A leucine on a helix of shikimate kinase from Pseudomonadota sits beside two glutamates, offering a greasy foothold with negative charge on either side. An 85-residue helical minibinder is set against this site. All structures here are computer predictions, and each outcome comes from assessing the modelled interface rather than from an experiment.

Target sequence: MLESNNIILIGPMGAGKTTIGKQLAKKLSKQFYDSDYEIEQHTGADIPLIFELEGEEGFRKRETQVLSELVSLKNIVLSTGGGAVMEPDNRKMLADNGIIIYLKSTAEKLFSRTTGDKRRPLLQTDDRLSKIKKILEEREHVYISLANEIIDTQELSIKQITQRIIELIK

Starting binder: MRRRRRRRRRYEFSAELKEAFLEKALENFAEDSKSGGPSEKLRKLKRLRDILEKYRKKNKGNKEYSEAFKKVIKQVDEIIKQFEQ

The two are predicted to dock like this:
């Protein structure tokens, strides 16, 4: 039984976590948090600068710290970074503190949604679709294993996805 | 009264937070350099300086942020100068 009333969105970049999360929070009268935004607020630095100065290892340590603070809150919708689930400590914190929903999409759809997005250092490559496919190959089994609910977003609008989530958690 | 432009959310923090983050980065570079020789320390400091200068230029439209980078660049320059004397 999850007494915190938290909803946690997982999935790769481009899955719609922030857009869906904001709409969901508004409809359920919850506060919305995005862990990547909170990392930037805590440091005063954007994610690319954090990666340049502290590397991925430093970013992941900050991510774990921010997640530990956010999951202690009640009545929130939390959008997580796409790589957050790869750290075992993060998986435990998320699983213990909310209903976890995986927003599933294809590599091709994620590719189209992230075109031109320079804020994601791990996607700055000449063959971005191949990188997205590799990320899904490495991570999807973790998303599936961690999630309480999986929503295939392929043929659904943002409104339909939001409504499906609301129905699942009532 | 001038109309204020809406700020991006990721840059709503004060320049004080950014300066503290940058000073911590300098401390981390100095600590990592203790296991290496003087040449390695100098290379790491010059790389840090290049990163800070790149971001200072990107932030030249925000004087408070640009000054935060400038302050830490000055600290890095003083340390580099000691190695080159």
């Amino acid at each position: 039984m999850l007494e915190s009333n938290n909803i946690i969105l997982i999935g790769p970049m481009g899955a719609g976590k922030t857009t869906i999360g904001k709409q969901l929070a508004k409809k359920l009268s919850k506060q919305f948090y995005d862990s990547d935004y909170e990392i930037e607020q805590h440091t005063g630095a954007d994610i690319p600068l954090i990666f340049e100065l502290e590397g991925e290892e430093g970013f992941r340590k900050r991510e774990t710290q921010v997640l530990s603070e956010l999951v202690s809150l009640k009545n929130i919708v939390l959008s997580t970074g796409g790589g957050a689930v790869m750290e075992p400590d993060n998986r435990k914190m998320l699983a213990d503190n909310g209903i976890i929903i995986y927003l599933k999409s294809t590599a091709e759809k994620l590719f189209s949604r992230t075109t031109g997005d320079k804020r994601r250092p791990l996607l700055q490559t000449d063959d971005r679709l191949s990188k997205i496919k590799k990320i899904l190959e490495e991570r999807e089994h973790v998303y599936i294993s961690l999630a309480n609910e999986i929503i295939d977003t392929q043929e659904l609008s943002i409104k339909q996805i939001t409504q499906r989530i609301i129905e699942l958690i009532k | 009264m001038r109309r204020r432009r809406r700020r991006r959310r990721r840059y709503e923090f004060s320049a004080e937070l950014k300066e503290a983050f940058l000073e911590k980065a300098l401390e981390n570079f100095a600590e990592d350099s203790k296991s290496g020789g003087p040449s390695e320390k100098l290379r790491k400091l010059k790389r840090l300086r290049d990163i800070l200068e790149k971001y200072r230029k990107k932030n030249k439209g925000n004087k408070e942020y640009s000054e935060a980078f400038k302050k830490v660049i000055k600290q890095v320059d003083e340390i580099i100068k000691q190695f080159e004397q």

That leucine is the target's L53, flanked by E52 and E54, with a loop at G44, A45 and D46 nearby. Each mutant is made from the current lead and compared with it, beginning with the starting binder.

## Mutant 1

What follows from Y to N at position 11 and L to N at position 17?

Prediction: The ranking is about the same, so the lead stays. Binder position 11 gives up its packing on the target's D46, while N17 hydrogen-bonds to the backbone of target Q41 and settles against H42 and T43, which leucine only grazed. The loss and gain may cancel, or neither may matter much.

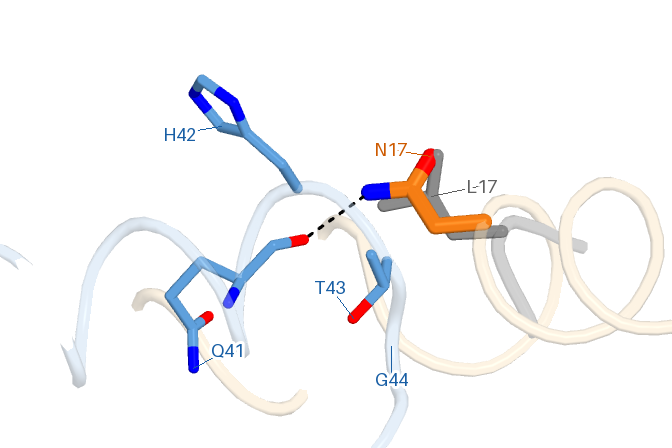
L to N at position 17 near target Q41, H42, T43 and G44, with the old side chain gray, the new one orange and the target blue. Here and below, any dashes link polar atoms that lie close in one sampled model; a bond that most other predictions lack is treated as absent in the text.

## Mutant 2

How does the binder take L to P at position 17 with A to T at position 25?

Prediction: It ranks lower, with no reliable pose. Both positions lie in the binder's first helix, where proline could disrupt the backbone. Threonine also adds a polar branch where A25 rested on the target's L53, so either mutation could be responsible.

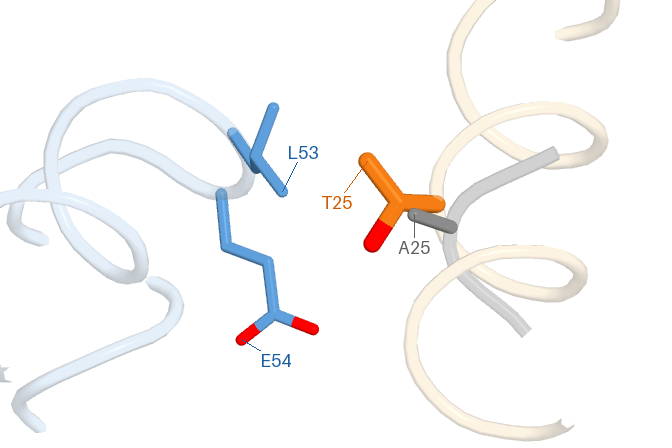
A to T at position 25, beside target L53 and E54.

## Mutant 3

What about F to D at position 13 and Y to M at position 55?

Prediction: This mutant ranks far lower and cannot be placed with confidence. The binder's F13 lay against target E40, Q41 and G44, where aspartate might be repelled by the glutamate. On the second helix, Y55 covered target L49 and E52 and hydrogen-bonded to the latter; methionine has neither a ring nor a donor for that bond.

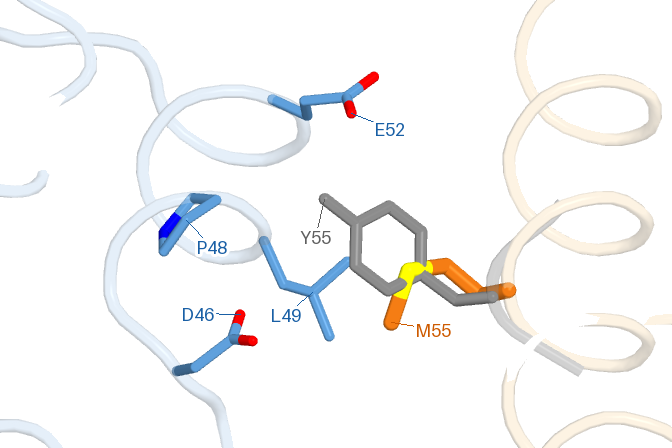
Y to M at position 55, laid onto the earlier pose, with target D46, P48, L49 and E52.

## Mutant 4

Does R to L at position 10, with F to R at position 13, shift the ranking?

Prediction: It hardly moves, and the lead is unchanged. The binder's R10 sat near the like-charged target R119, and F13 packed around target Q41, but neither replacement keeps a steady contact. F13 thus looks dispensable, which casts more suspicion on position 55 in the previous mutant.

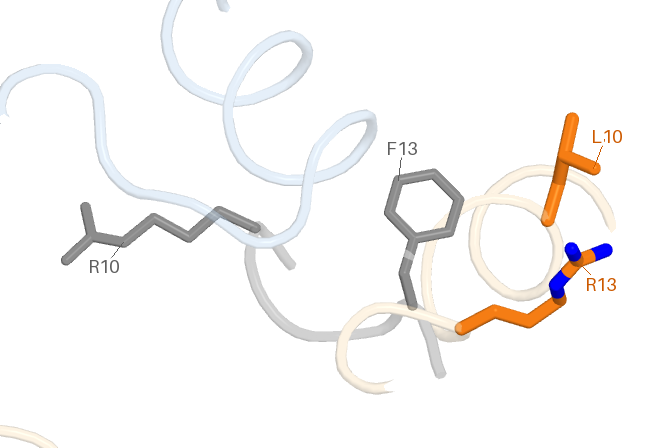
F to R at position 13 and R to L at position 10, with the old binder laid onto the new pose and no target residue close enough to draw.

## Mutant 5

Where do A to E at position 25 and K to L at position 54 leave the design?

Prediction: It ranks far lower, and its placement is uncertain. Glutamate brings bulk and charge to the spot where alanine met the target's L53, near the acidic E54. Leucine cannot keep the salt bridge from binder K54 to target E52. Both plausibly suit this acidic stretch poorly.

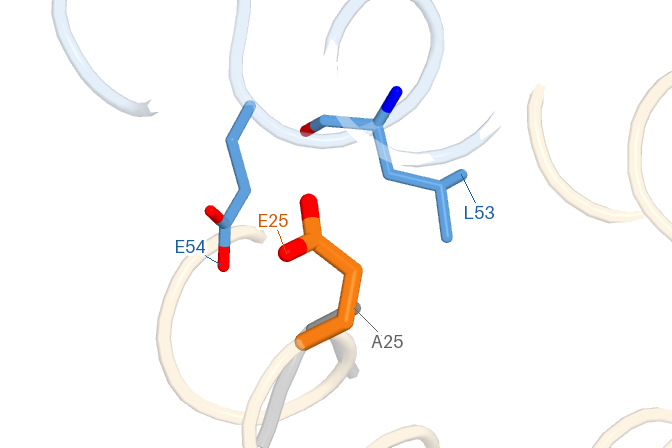
A to E at position 25, laid onto the earlier pose, with target L53 and E54.

## Mutant 6

What comes of F to Q at position 21 plus A to V at position 25?

Prediction: The pair ranks far lower, without a dependable pose. The binder's F21 nestled among target T43, A45, L49, I50, L53, E54 and R62, a partly hydrophobic pocket that polar glutamine would probably fill badly. Valine may also crowd the target's L53.

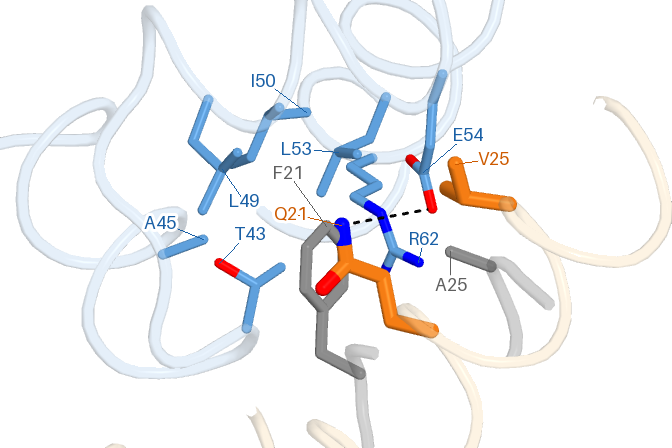
F to Q at position 21 and A to V at position 25, with target T43, A45, L49, I50, L53, E54 and R62.

## Mutant 7

How do F to W at position 29 and S to A at position 39 fare?

Prediction: They rank higher, and both carry forward into a new lead. Binder F29 only brushed the target's L53, whereas tryptophan packs against it and hydrogen-bonds to its backbone, as a larger ring with an NH can. Position 39 has no steady target contact either way. W29 is the likelier cause, though alanine may help stabilize the second helix.

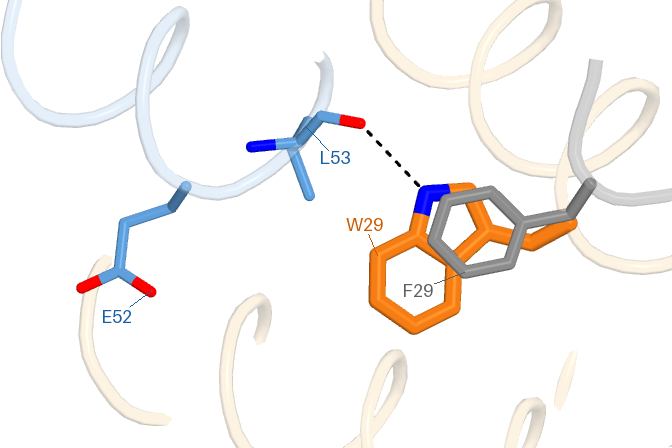
F to W at position 29, beside target E52 and L53.

## Mutant 8

What happens with F to K at position 13 and Y to V at position 55?

Prediction: The mutant ranks far lower, and no trustworthy pose emerges. In the current lead, F13 just skims target Q41, while Y55 spreads over target P48, L49 and E52. Short, branched valine probably cannot cover that surface, making it the stronger suspect.

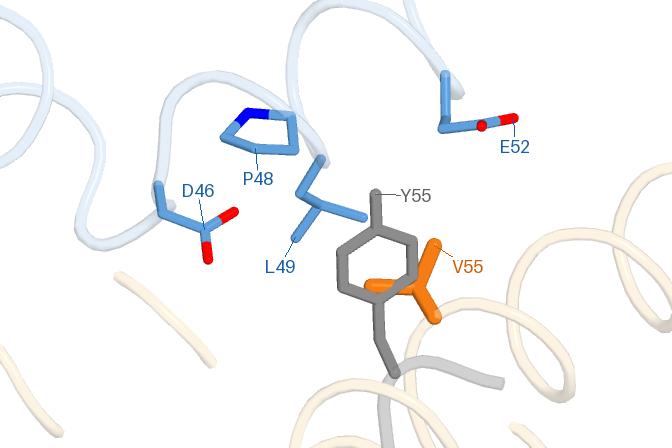
Y to V at position 55, with target D46, P48, L49 and E52.

## Mutant 9

And F to T at position 13, paired with I to H at position 51?

Prediction: Far lower is where this one ranks, with its position on the target unresolved. Binder F13 had little contact to lose, but I51 pressed against target E52 and L53. A polar histidine ring may be a poor substitute for isoleucine against that leucine.

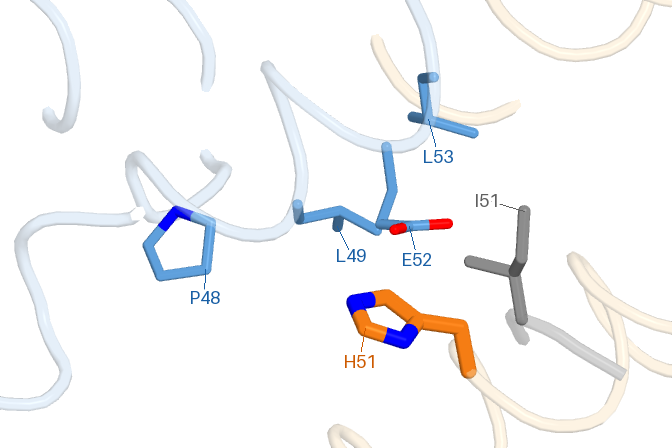
I to H at position 51, with target P48, L49, E52 and L53.

## Mutant 10

What is the effect of K to F at position 18 and Y to H at position 55?

Prediction: The design ranks higher and becomes the lead, keeping both mutations. Binder K18 touched target G44 and hydrogen-bonded to its backbone. F18 instead lies across target G44, A45 and L49, and its own backbone bonds to that of target T43. H55 retains packing on target P48 and L49 and hydrogen-bonds to E52, suggesting that a ring with a donor suits this spot.

Elsewhere, binder Y65 gains a hydrogen bond to the backbone of target G44, while W29 loses its packing on target L53. The two mutations cannot be credited separately.

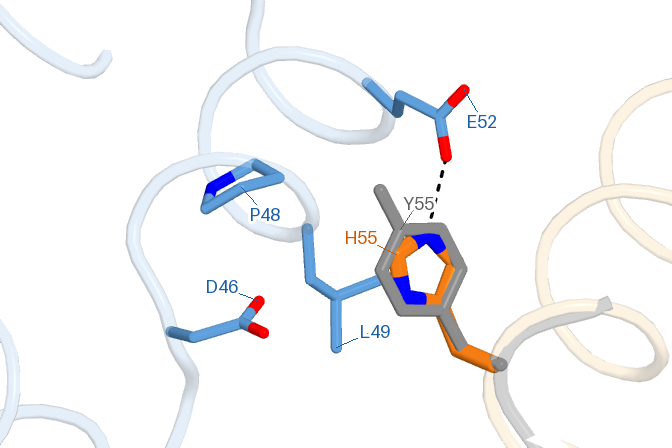
Y to H at position 55, with target D46, P48, L49 and E52.

## Mutant 11

How does R to H at position 10 combine with F to Y at position 18?

Prediction: The combination ranks far lower. Binder H10 packs on target Q41, which arginine scarcely reached. Y18 still covers target G44, A45 and L49, but the backbone bond to T43 disappears, as does the packing of binder H55 on target P48. The added hydroxyl may shift the fit, though these modest changes do not fully explain the drop.

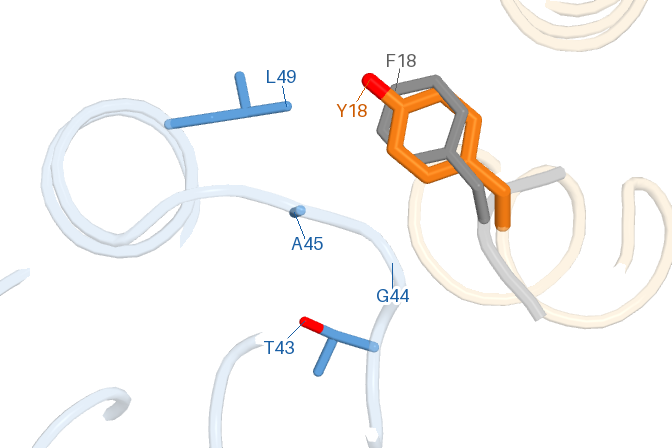
F to Y at position 18, with target T43, G44, A45 and L49.

## Mutant 12

What do F to L at position 21 and A to E at position 25 produce?

Prediction: They produce a mutant that ranks far lower and lacks a credible pose. Leucine is hydrophobic, but may underfill the target pocket around I50 and L53 that held F21. Glutamate again replaces the small alanine facing target L53, so leucine cannot be judged alone.

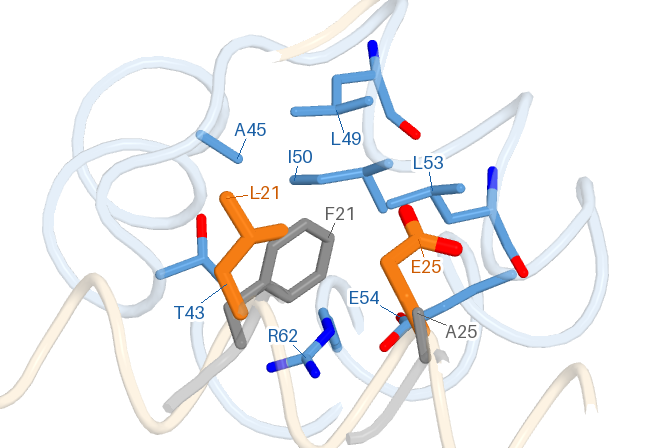
F to L at position 21 and A to E at position 25, laid onto the earlier pose, with target T43, A45, L49, I50, L53, E54 and R62.

## Mutant 13

How about R to Y at position 10 with F to Q at position 21?

Prediction: This ranks far lower, with no convincing placement. Binder R10 made only glancing contact with target Y37 and Q41. With A25 intact this time, the result strengthens the inference that the pocket needs F21, although tyrosine's share is unknown.

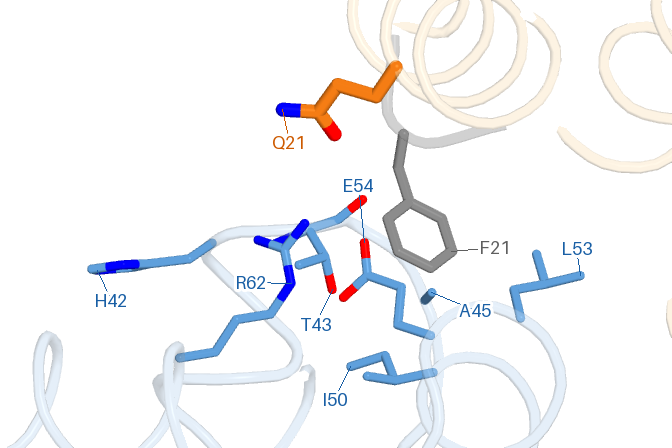
F to Q at position 21, laid onto the earlier pose, with target H42, T43, A45, I50, L53, E54 and R62.

## Mutant 14

What results from S to L at position 14 and K to R at position 54?

Prediction: The mutant ranks higher, and both mutations pass into the lead. Binder S14 hardly met target G44, while the longer leucine packs on target Q41. R54 preserves the salt bridge to target E52, and binder W29 regains its packing on target L53. Added nonpolar contact with the charge pair intact may explain the gain.

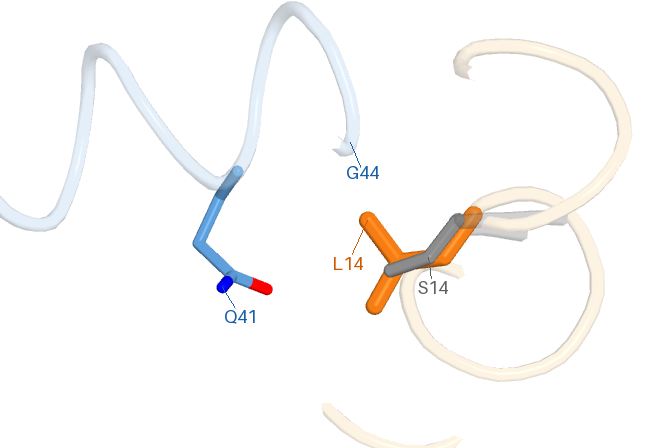
S to L at position 14, beside target Q41 and G44.

## Mutant 15

Where does L to S at position 17, with L to V at position 48, land?

Prediction: It ranks lower, so the lead stands. Binder position 17 still only grazes target H42 and T43, no longer reaching Q41 or G44, and position 48 remains at the fringe of target L53. However, binder W29 loses both its packing and its hydrogen bond to that leucine, so the smaller side chains may act indirectly.

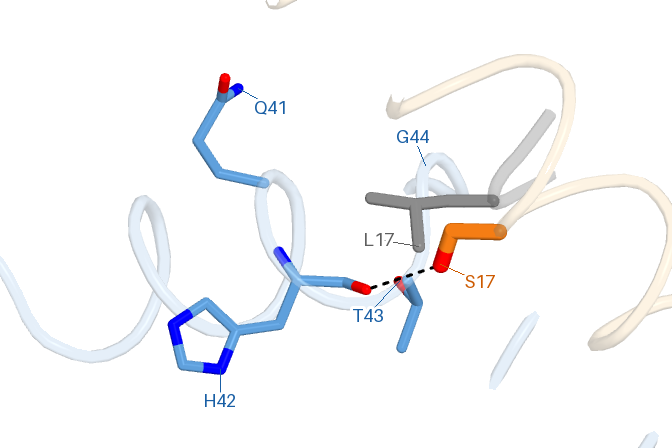
L to S at position 17, near target Q41, H42, T43 and G44.

## What does this target want?

The best design is mutant 14, which ranks far higher than the start and has a confidently predicted interface.

Final binder: MRRRRRRRRRYEFLAELFEAFLEKALENWAEDSKSGGPAEKLRKLKRLRDILERHRKKNKGNKEYSEAFKKVIKQVDEIIKQFEQ

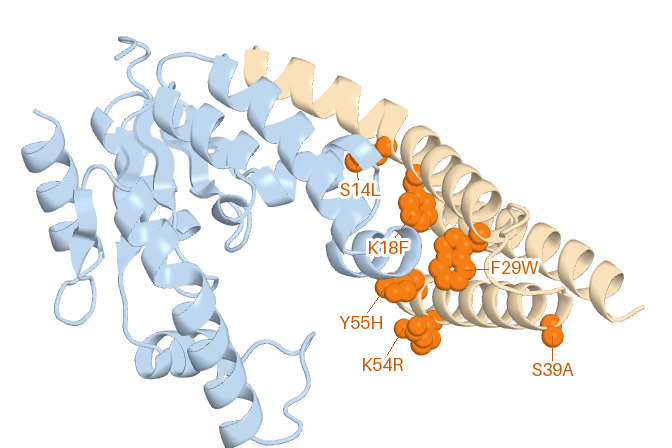
The final complex, with the target pale blue, the binder pale orange and side chains that differ from the start as orange spheres.

The predictions favor a hydrophobic core, with binder F21 in the pocket lined by target L49, I50 and L53. Around target L53, they favor a small A25, nonpolar I51 and L52, and a W29 that also bonds to the target backbone. Binder F18 and Y65 cover the loop at target G44, F69 meets target L49, and L14 rests on target Q41. Target E52 appears to want a positive charge at binder position 54 and a hydrogen-bonding ring at 55.

Since mutations came in pairs, individual preferences remain inferences. The predictions argue against smaller or polar residues at binder position 21, larger ones at 25, histidine at 51, losing the charge at 54 and losing the ring at 55. Proline at 17 and tyrosine at 18 also appear only in mutants that rank lower.